# Fitting a nanobody to an acylphosphatase-like domain

How does a binder grip a surface where charges, nonpolar patches and backbone groups lie side by side? That is the problem posed by this site on an acylphosphatase-like domain-containing protein from Parabasalia. Covering a polar group strips away its water, a cost best repaid with a new partner.

All structures and outcomes here are computed, and none is measured in an experiment.

Target sequence: MSATAYFTFHGHVQYAMFRQTIMRGAIKRGIEAGATNCTDDKNKVIATFRGDRAKIDDLVKTIGSGEVLNSWKAQVTSYEENKEGKAIEEHEVTNQNVDTIKWPGEVEIYIC

Starting nanobody (VHH): DVQLQESGGGLVQAGGSLRLSCAASGSVSSFWGMGWWRQAPGKEREFVARIDDDGDIKLADSVKGRFTISIDSAENTLALQMNRLKPEDTAVYYCFAPGRRMYWGQGTQVTVSS

A model of the two together, with the target as the first chain:
């Protein structure tokens, strides 16, 4: 069953390759995703997921586990599901553009 | 709705032991696991231990061999047995339960004196 879900992630999530890490996790699971750095809080990223609800939950469980996710030390300390959010196409980073964005460096993803 | 209530904190001398408890109530079937984070004054929150809904256990390297995490599913009570405590373990310890959102307890103070 396909669902659309909106999440807010808090932690060391901006300037830590977190949005790229989310996209790799989404691609791995066959779900669509978009993520945007919040300008009002440098520790906050909003995301939208679309696809199989169980795969969305598995991704959120994984990236929200509290473990360090990548070599840039991205780490989620809290998160919540929101009732509303941006359409995937409105996000800064998506499945469709993650490979064309000029990232500031390479990342080793430990868990996604 | 969900409530998490910690207990068992206190003052203990270095080398001593404490057992923390966290009682969970409400929609506990929605949890993907339960665990503990801690926060020392002036520092960021630090992961301590987690037990997942499939029984998998993770401990921070700094507490391996000293802390043990367990859950009593009949009582919906999480426990953290803390042995050979050090002054560096001084912190507020927060119970947490991940799901589609994270639930947090109010915290219990652990103070380890030399």
């Amino acid at each position: 069953m396909s669902a659309t879900a909106y999440f807010t992630f808090h932690g060391h999530v901006q300037y830590a390759m977190f949005r790229q890490t989310i996209m790799r996790g989404a691609i791995k699971r066959g779900i669509e995703a978009g993520a945007t750095n919040c300008t009002d809080d440098k520790n906050k990223v909003i995301a939208t997921f679309r696809g199989d609800r169980a795969k969305i939950d598995d991704l959120v469980k994984t990236i929200g586990s509290g473990e360090v996710l990548n070599s840039w030390k991205a780490q989620v300390t809290s998160y919540e599901e929101n009732k509303e959010g941006k359409a995937i196409e409105e996000h800064e980073v998506t499945n469709q553009n993650v490979d064309t964005i000029k990232w500031p460096g390479e990342v080793e993803i430990y868990i996604c | 709705d969900v409530q998490l209530q910690e207990s068992g904190g206190g003052l203990v001398q270095a080398g001593g032991s404490l057992r923390l408890s966290c009682a969970a109530s409400g929609s506990v079937s929605s949890f993907w696991g339960m665990g503990w984070w801690r926060q020392a004054p002036g520092k960021e929150r630090e992961f301590v231990a987690r037990i997942d809904d499939d029984g998998d256990i993770k401990l921070a390297d700094s507490v391996k061999g000293r802390f043990t995490i367990s859950i009593d599913s009949a009582e919906n009570t999480l426990a953290l047995q803390m042995n050979r405590l050090k002054p560096e373990d001084t912190a507020v310890y927060y119970c947490f339960a991940p799901g589609r959102r994270m639930y947090w307890g109010q915290g219990t103070q652990v103070t380890v004196s030399s």

Numbering runs sequentially along each chain, without an antibody scheme. Each mutant changes one binder residue in the current lead, initially the starting nanobody.

## CDR1 and CDR3 against helix and strand

Is the effect of W32F on affinity positive, negative or null?

Prediction: Negative. In CDR1, Trp32 rests against the target's helical residues Asp57, Val60 and Lys61. With phenylalanine, the complex cannot be placed reliably. The smaller ring may cover too little of this patch.

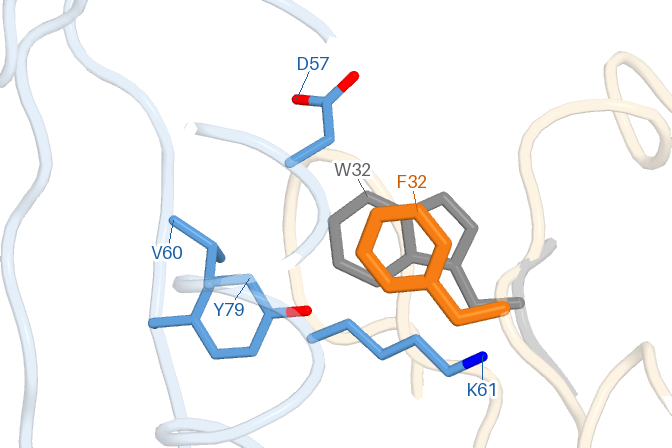
W32F near target Asp57, Val60 and Lys61, with the old side chain gray, the new one orange and target residues blue. These views use one predicted model apiece and draw its polar contacts as dashes; the text follows the consensus of the predictions, so the two can differ.

Would the nanobody bind better or worse after M102S?

Prediction: Better. Met102 in CDR3 lies against target Ser78 and Tyr79, pairing backbone to backbone with Tyr79. Serine keeps the pairing and the Tyr79 packing and adds a hydrogen bond to that residue's backbone, although binder Arg50 loses its bond to the backbone of target Ser65. A compact side chain may suit this strand. The mutant becomes the current lead.

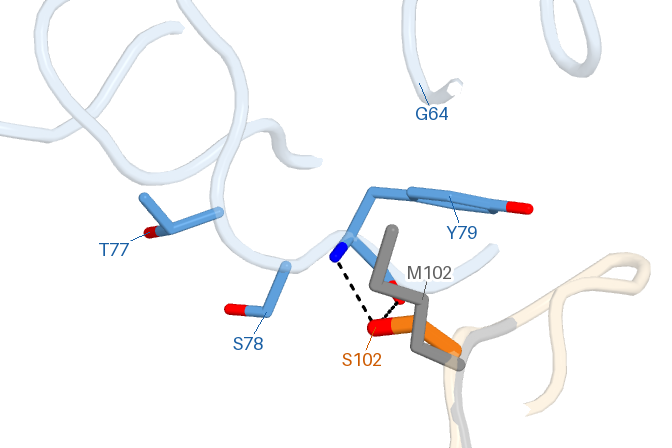
M102S beside target Thr77, Ser78 and Tyr79.

Suppose the budget covers only mutants that improve binding. Does W32L qualify?

Prediction: It doesn't; binding falls sharply. Tryptophan's contacts with target Asp57, Val60 and Lys61 give way to an uncertain pose. Leucine is nonpolar too, so greasiness alone seems insufficient.

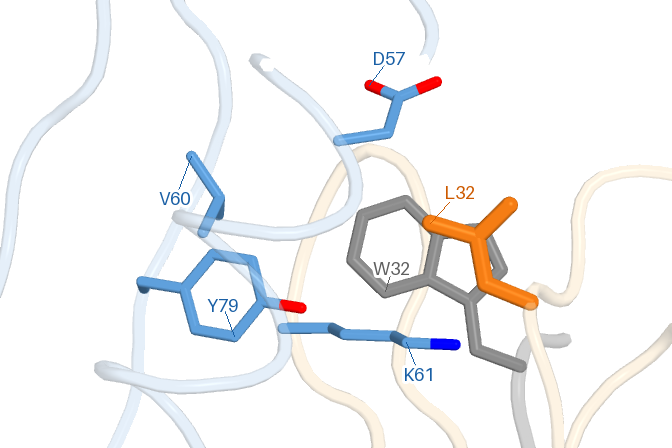
W32L near target Asp57, Val60 and Lys61.

Does R100N have a positive, negative or null effect on affinity?

Prediction: Strongly negative. Arg100 in CDR3 forms a salt bridge with target Asp57, packs against Arg53 despite their like charges, and meets Glu81 through packing and a backbone hydrogen bond. Short, neutral asparagine cannot supply the salt bridge, and no dependable pose emerges.

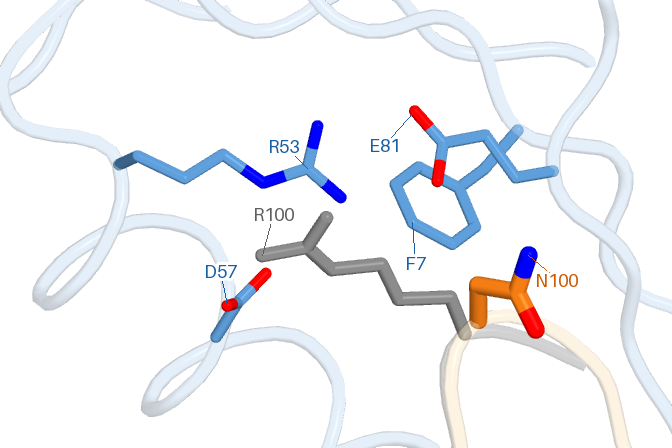
R100N among target Phe7, Arg53, Asp57 and Glu81.

Is binding better or worse after S102D?

Prediction: Much worse. Binder Ser102 hydrogen-bonds to the backbone of target Tyr79, whereas the aspartate mutant has no trustworthy pose. A carboxylate is probably costly to bury against a strand that continues into the acidic Glu80 and Glu81.

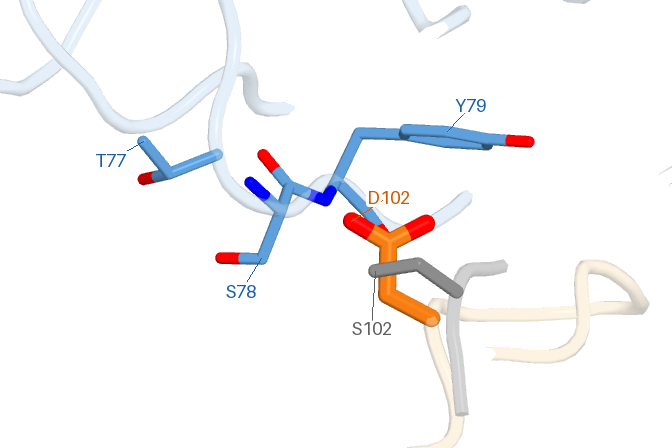
S102D laid onto the current lead's pose, beside target Thr77, Ser78 and Tyr79.

If only gains in binding earn a place, does R100M qualify?

Prediction: It doesn't; binding drops steeply. Methionine offers much of arginine's length but no charge for target Asp57, and the pose is again unresolved. Taken with asparagine, this suggests that the binder's positive charge is worth keeping, even beside target Arg53.

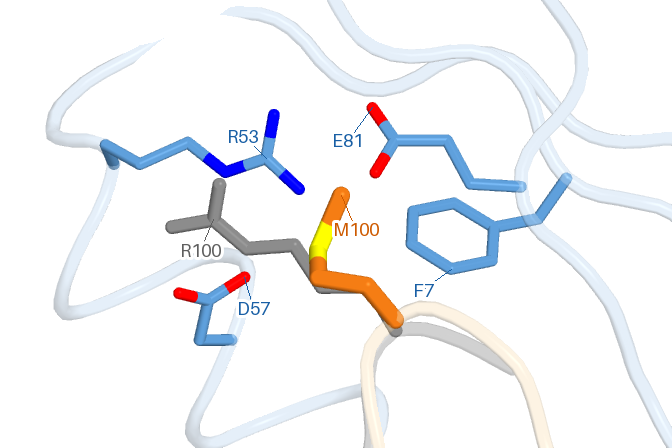
R100M laid onto the current lead's pose, among target Phe7, Arg53, Asp57 and Glu81.

Is the effect of W32K on affinity positive, negative or null?

Prediction: Strongly negative. Lysine might in principle pair with target Asp57, but it also brings charge toward Val60 and Lys61, and no convincing complex forms. All three replacements point to a need for tryptophan's broad, flat ring.

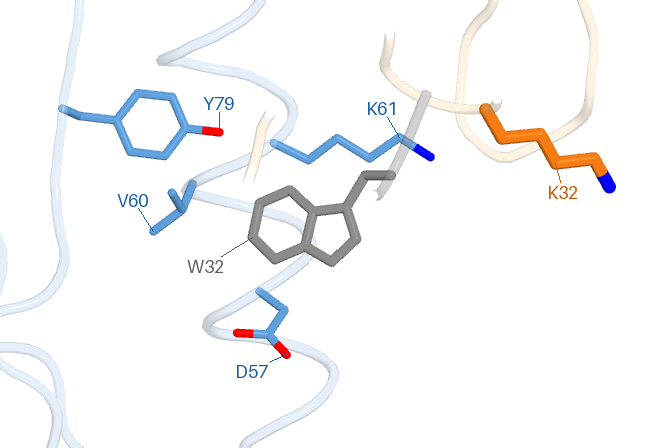
W32K laid onto the current lead's pose, near target Asp57, Val60 and Lys61.

## CDR2, CDR3 and the target's loop and strand

Would the nanobody bind better or worse after R50S?

Prediction: Much worse. Arg50 in CDR2 has no persistent target contact in the current lead, yet serine leaves the pose in doubt. The contacts do not explain this result.

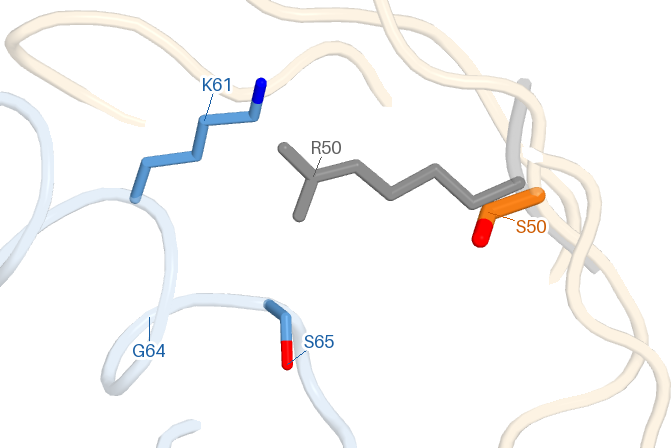
R50S with target Lys61, Gly64 and Ser65.

On a budget reserved for stronger binders, does P98T qualify?

Prediction: It qualifies; binding rises substantially. Pro98 in CDR3 only grazes target Tyr79. Threonine packs against it, and binder Ser102 gains contact with target Ser78. Removing proline's ring may let the loop settle along the strand. This mutant is the new current lead.

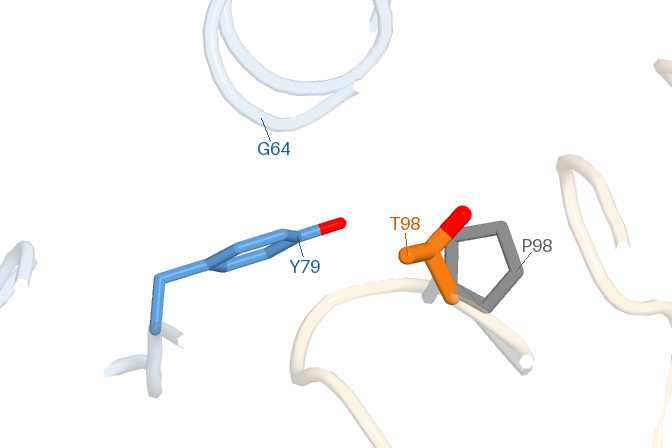
P98T near target Gly64 and Tyr79.

Is R101M positive, negative or null for affinity?

Prediction: Negative. Both arginine and methionine at this CDR3 position lie against target Glu80, but in the mutant, binder Ser102 stops packing against target Tyr79. Arginine may offer general attraction to the acidic strand, even without a salt bridge.

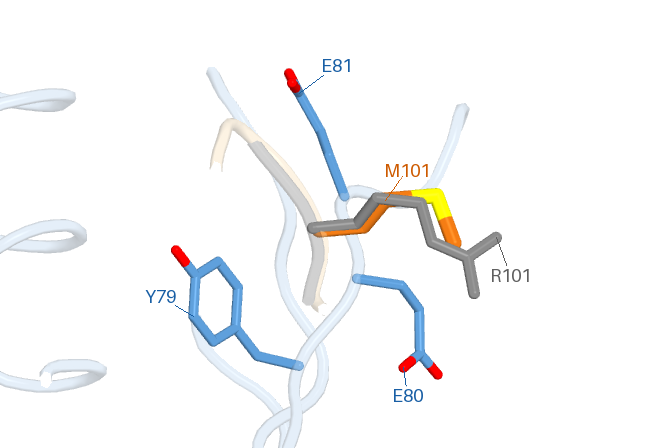
R101M beside target Tyr79, Glu80 and Glu81.

Is binding better or worse after K58Y?

Prediction: Much worse. Lys58 in CDR2 rests against Glu67 in the target's loop, which tyrosine hardly reaches. Binder Asp52 also loses its salt bridge with target Lys61. A flexible, positive side chain probably suits the glutamate better than a neutral ring does.

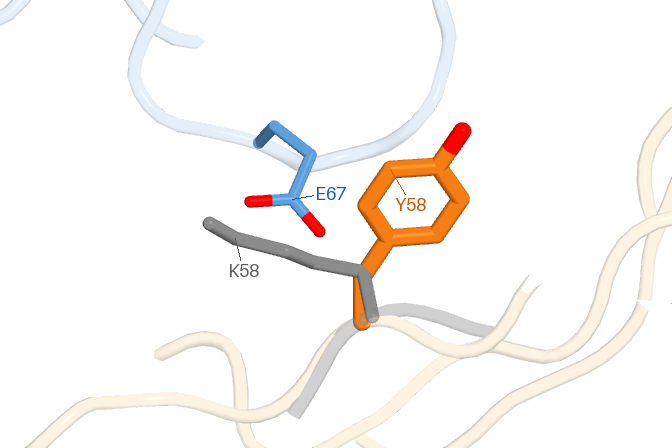
K58Y beside target Glu67.

With funds only for improved binding, does F96R qualify?

Prediction: It qualifies; binding climbs markedly. Phe96, at the base of CDR3, just brushes target Ser65. Arginine hydrogen-bonds to the backbones of target Gly64, Ser65, Val76 and Thr77, linking helix and strand. Its guanidinium group probably satisfies carbonyl oxygens that phenylalanine cannot.

Elsewhere, binder Arg50 gains a salt bridge with target Glu67, and framework Trp104 gains a hydrogen bond to target Ser78. The mutation is carried into the current lead.

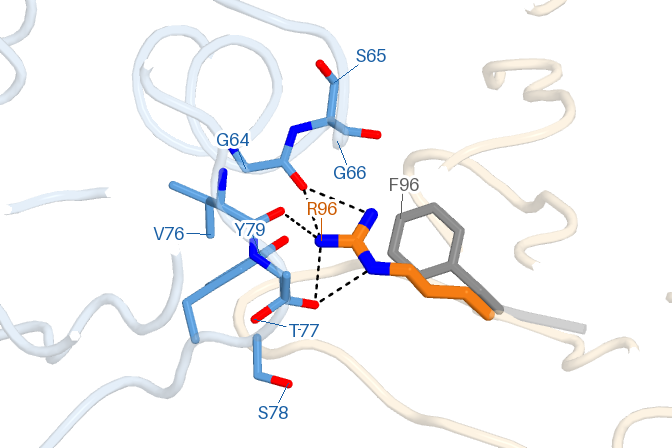
F96R among target Gly64, Ser65, Val76 and Thr77.

Is the effect of R50T on affinity positive, negative or null?

Prediction: Strongly negative. Binder Arg50 now has a salt bridge with target Glu67, while threonine makes no lasting contact. Binder Lys58 takes up a bridge to Glu67, but framework Trp37 loses target Gln75 and Thr77, and framework Phe47 loses target Gly66. Since serine also fares poorly without an established bridge to lose, arginine may help position this face of the nanobody.

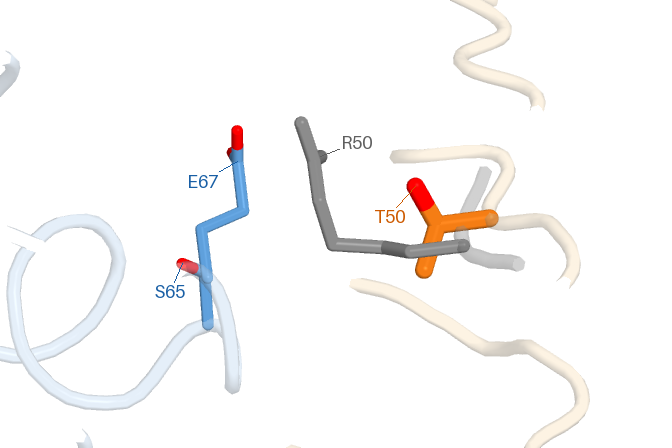
R50T near target Ser65 and Glu67.

## Around target Tyr79 and Lys61

Would the nanobody bind better or worse after S102M?

Prediction: Worse. Restored methionine still packs against target Ser78 and Tyr79 but loses serine's hydrogen bonds to Tyr79. Although binder Arg100 gains packing against target Asp57, it loses its backbone bond to Glu81, and binder Arg101 leaves target Glu80. The salt bridge from binder Asp52 to target Lys61 also disappears. The longer side chain may push CDR3 off the strand.

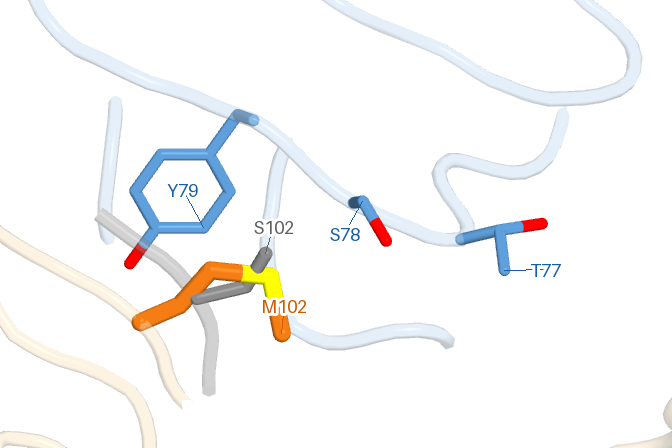
S102M beside target Thr77, Ser78 and Tyr79.

If the budget requires a gain in binding, does S102V qualify?

Prediction: It doesn't; binding is about flat, so serine stays. Valine keeps the packing against target Ser78 and Tyr79 and the backbone pairing with Tyr79. Serine's extra hydrogen bond goes, as does binder Asp52's bridge to target Lys61. Small size and neutrality therefore seem to matter more than the hydroxyl.

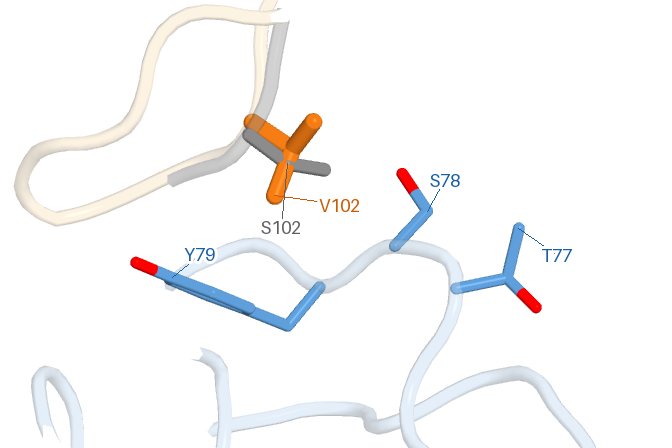
S102V beside target Thr77, Ser78 and Tyr79.

Does D53W have a positive, negative or null effect on affinity?

Prediction: Roughly null, so the current lead stands. Asp53 in CDR2 forms a salt bridge with target Lys61, while tryptophan finds no regular partner. Binder Arg96 also loses its bond to the backbone of target Val76. Neighboring binder aspartates may make this one bridge dispensable.

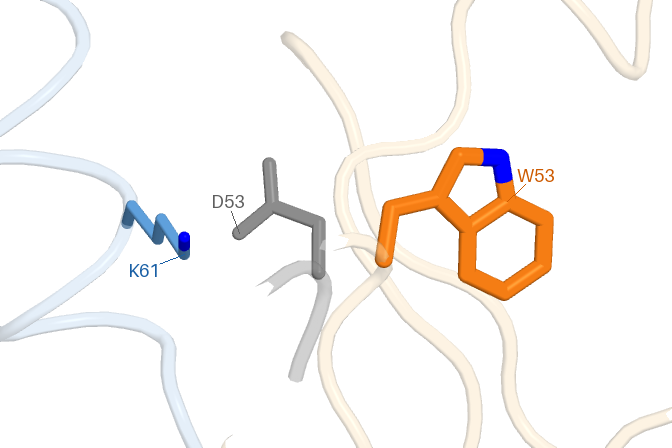
D53W beside target Lys61.

## What the target wants from a binder

The best design carries M102S, P98T and F96R. It has a confidently modelled interface and is predicted to bind far better than the starting nanobody.

Final sequence: DVQLQESGGGLVQAGGSLRLSCAASGSVSSFWGMGWWRQAPGKEREFVARIDDDGDIKLADSVKGRFTISIDSAENTLALQMNRLKPEDTAVYYCRATGRRSYWGQGTQVTVSS

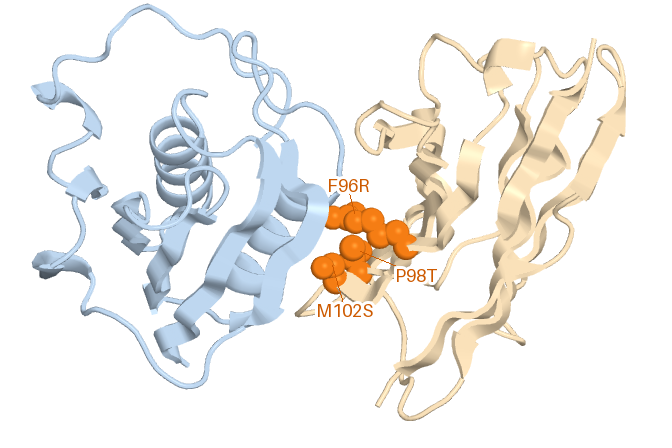
The whole final complex, with the target pale blue, the binder pale orange and side chains that differ from the start as orange spheres.

At the target's helical surface, the predictions favor a broad aromatic ring, Trp32, over Asp57, Val60 and Lys61, and a long positive side chain, Arg100, paired with Asp57. Between helix and strand, they favor Arg96 as a hydrogen-bond donor to the target's backbone.

Along the strand, they favor a closely fitted CDR3, with Thr98 against target Tyr79, Arg101 beside target Glu80, and a small, neutral serine or valine at binder position 102. Around the target's loop, binder Arg50 and Lys58 face Glu67, while framework Trp37 and Phe47 cover Gly66. Binder Asp52, Asp53 and Asp54 all pair with target Lys61, though Asp53 appears replaceable.

The predictions argue against shrinking the binder's Trp32, removing the positive side chains at positions 50, 58, 100 or 101, keeping phenylalanine at 96 or proline at 98, and placing a long or acidic side chain at 102.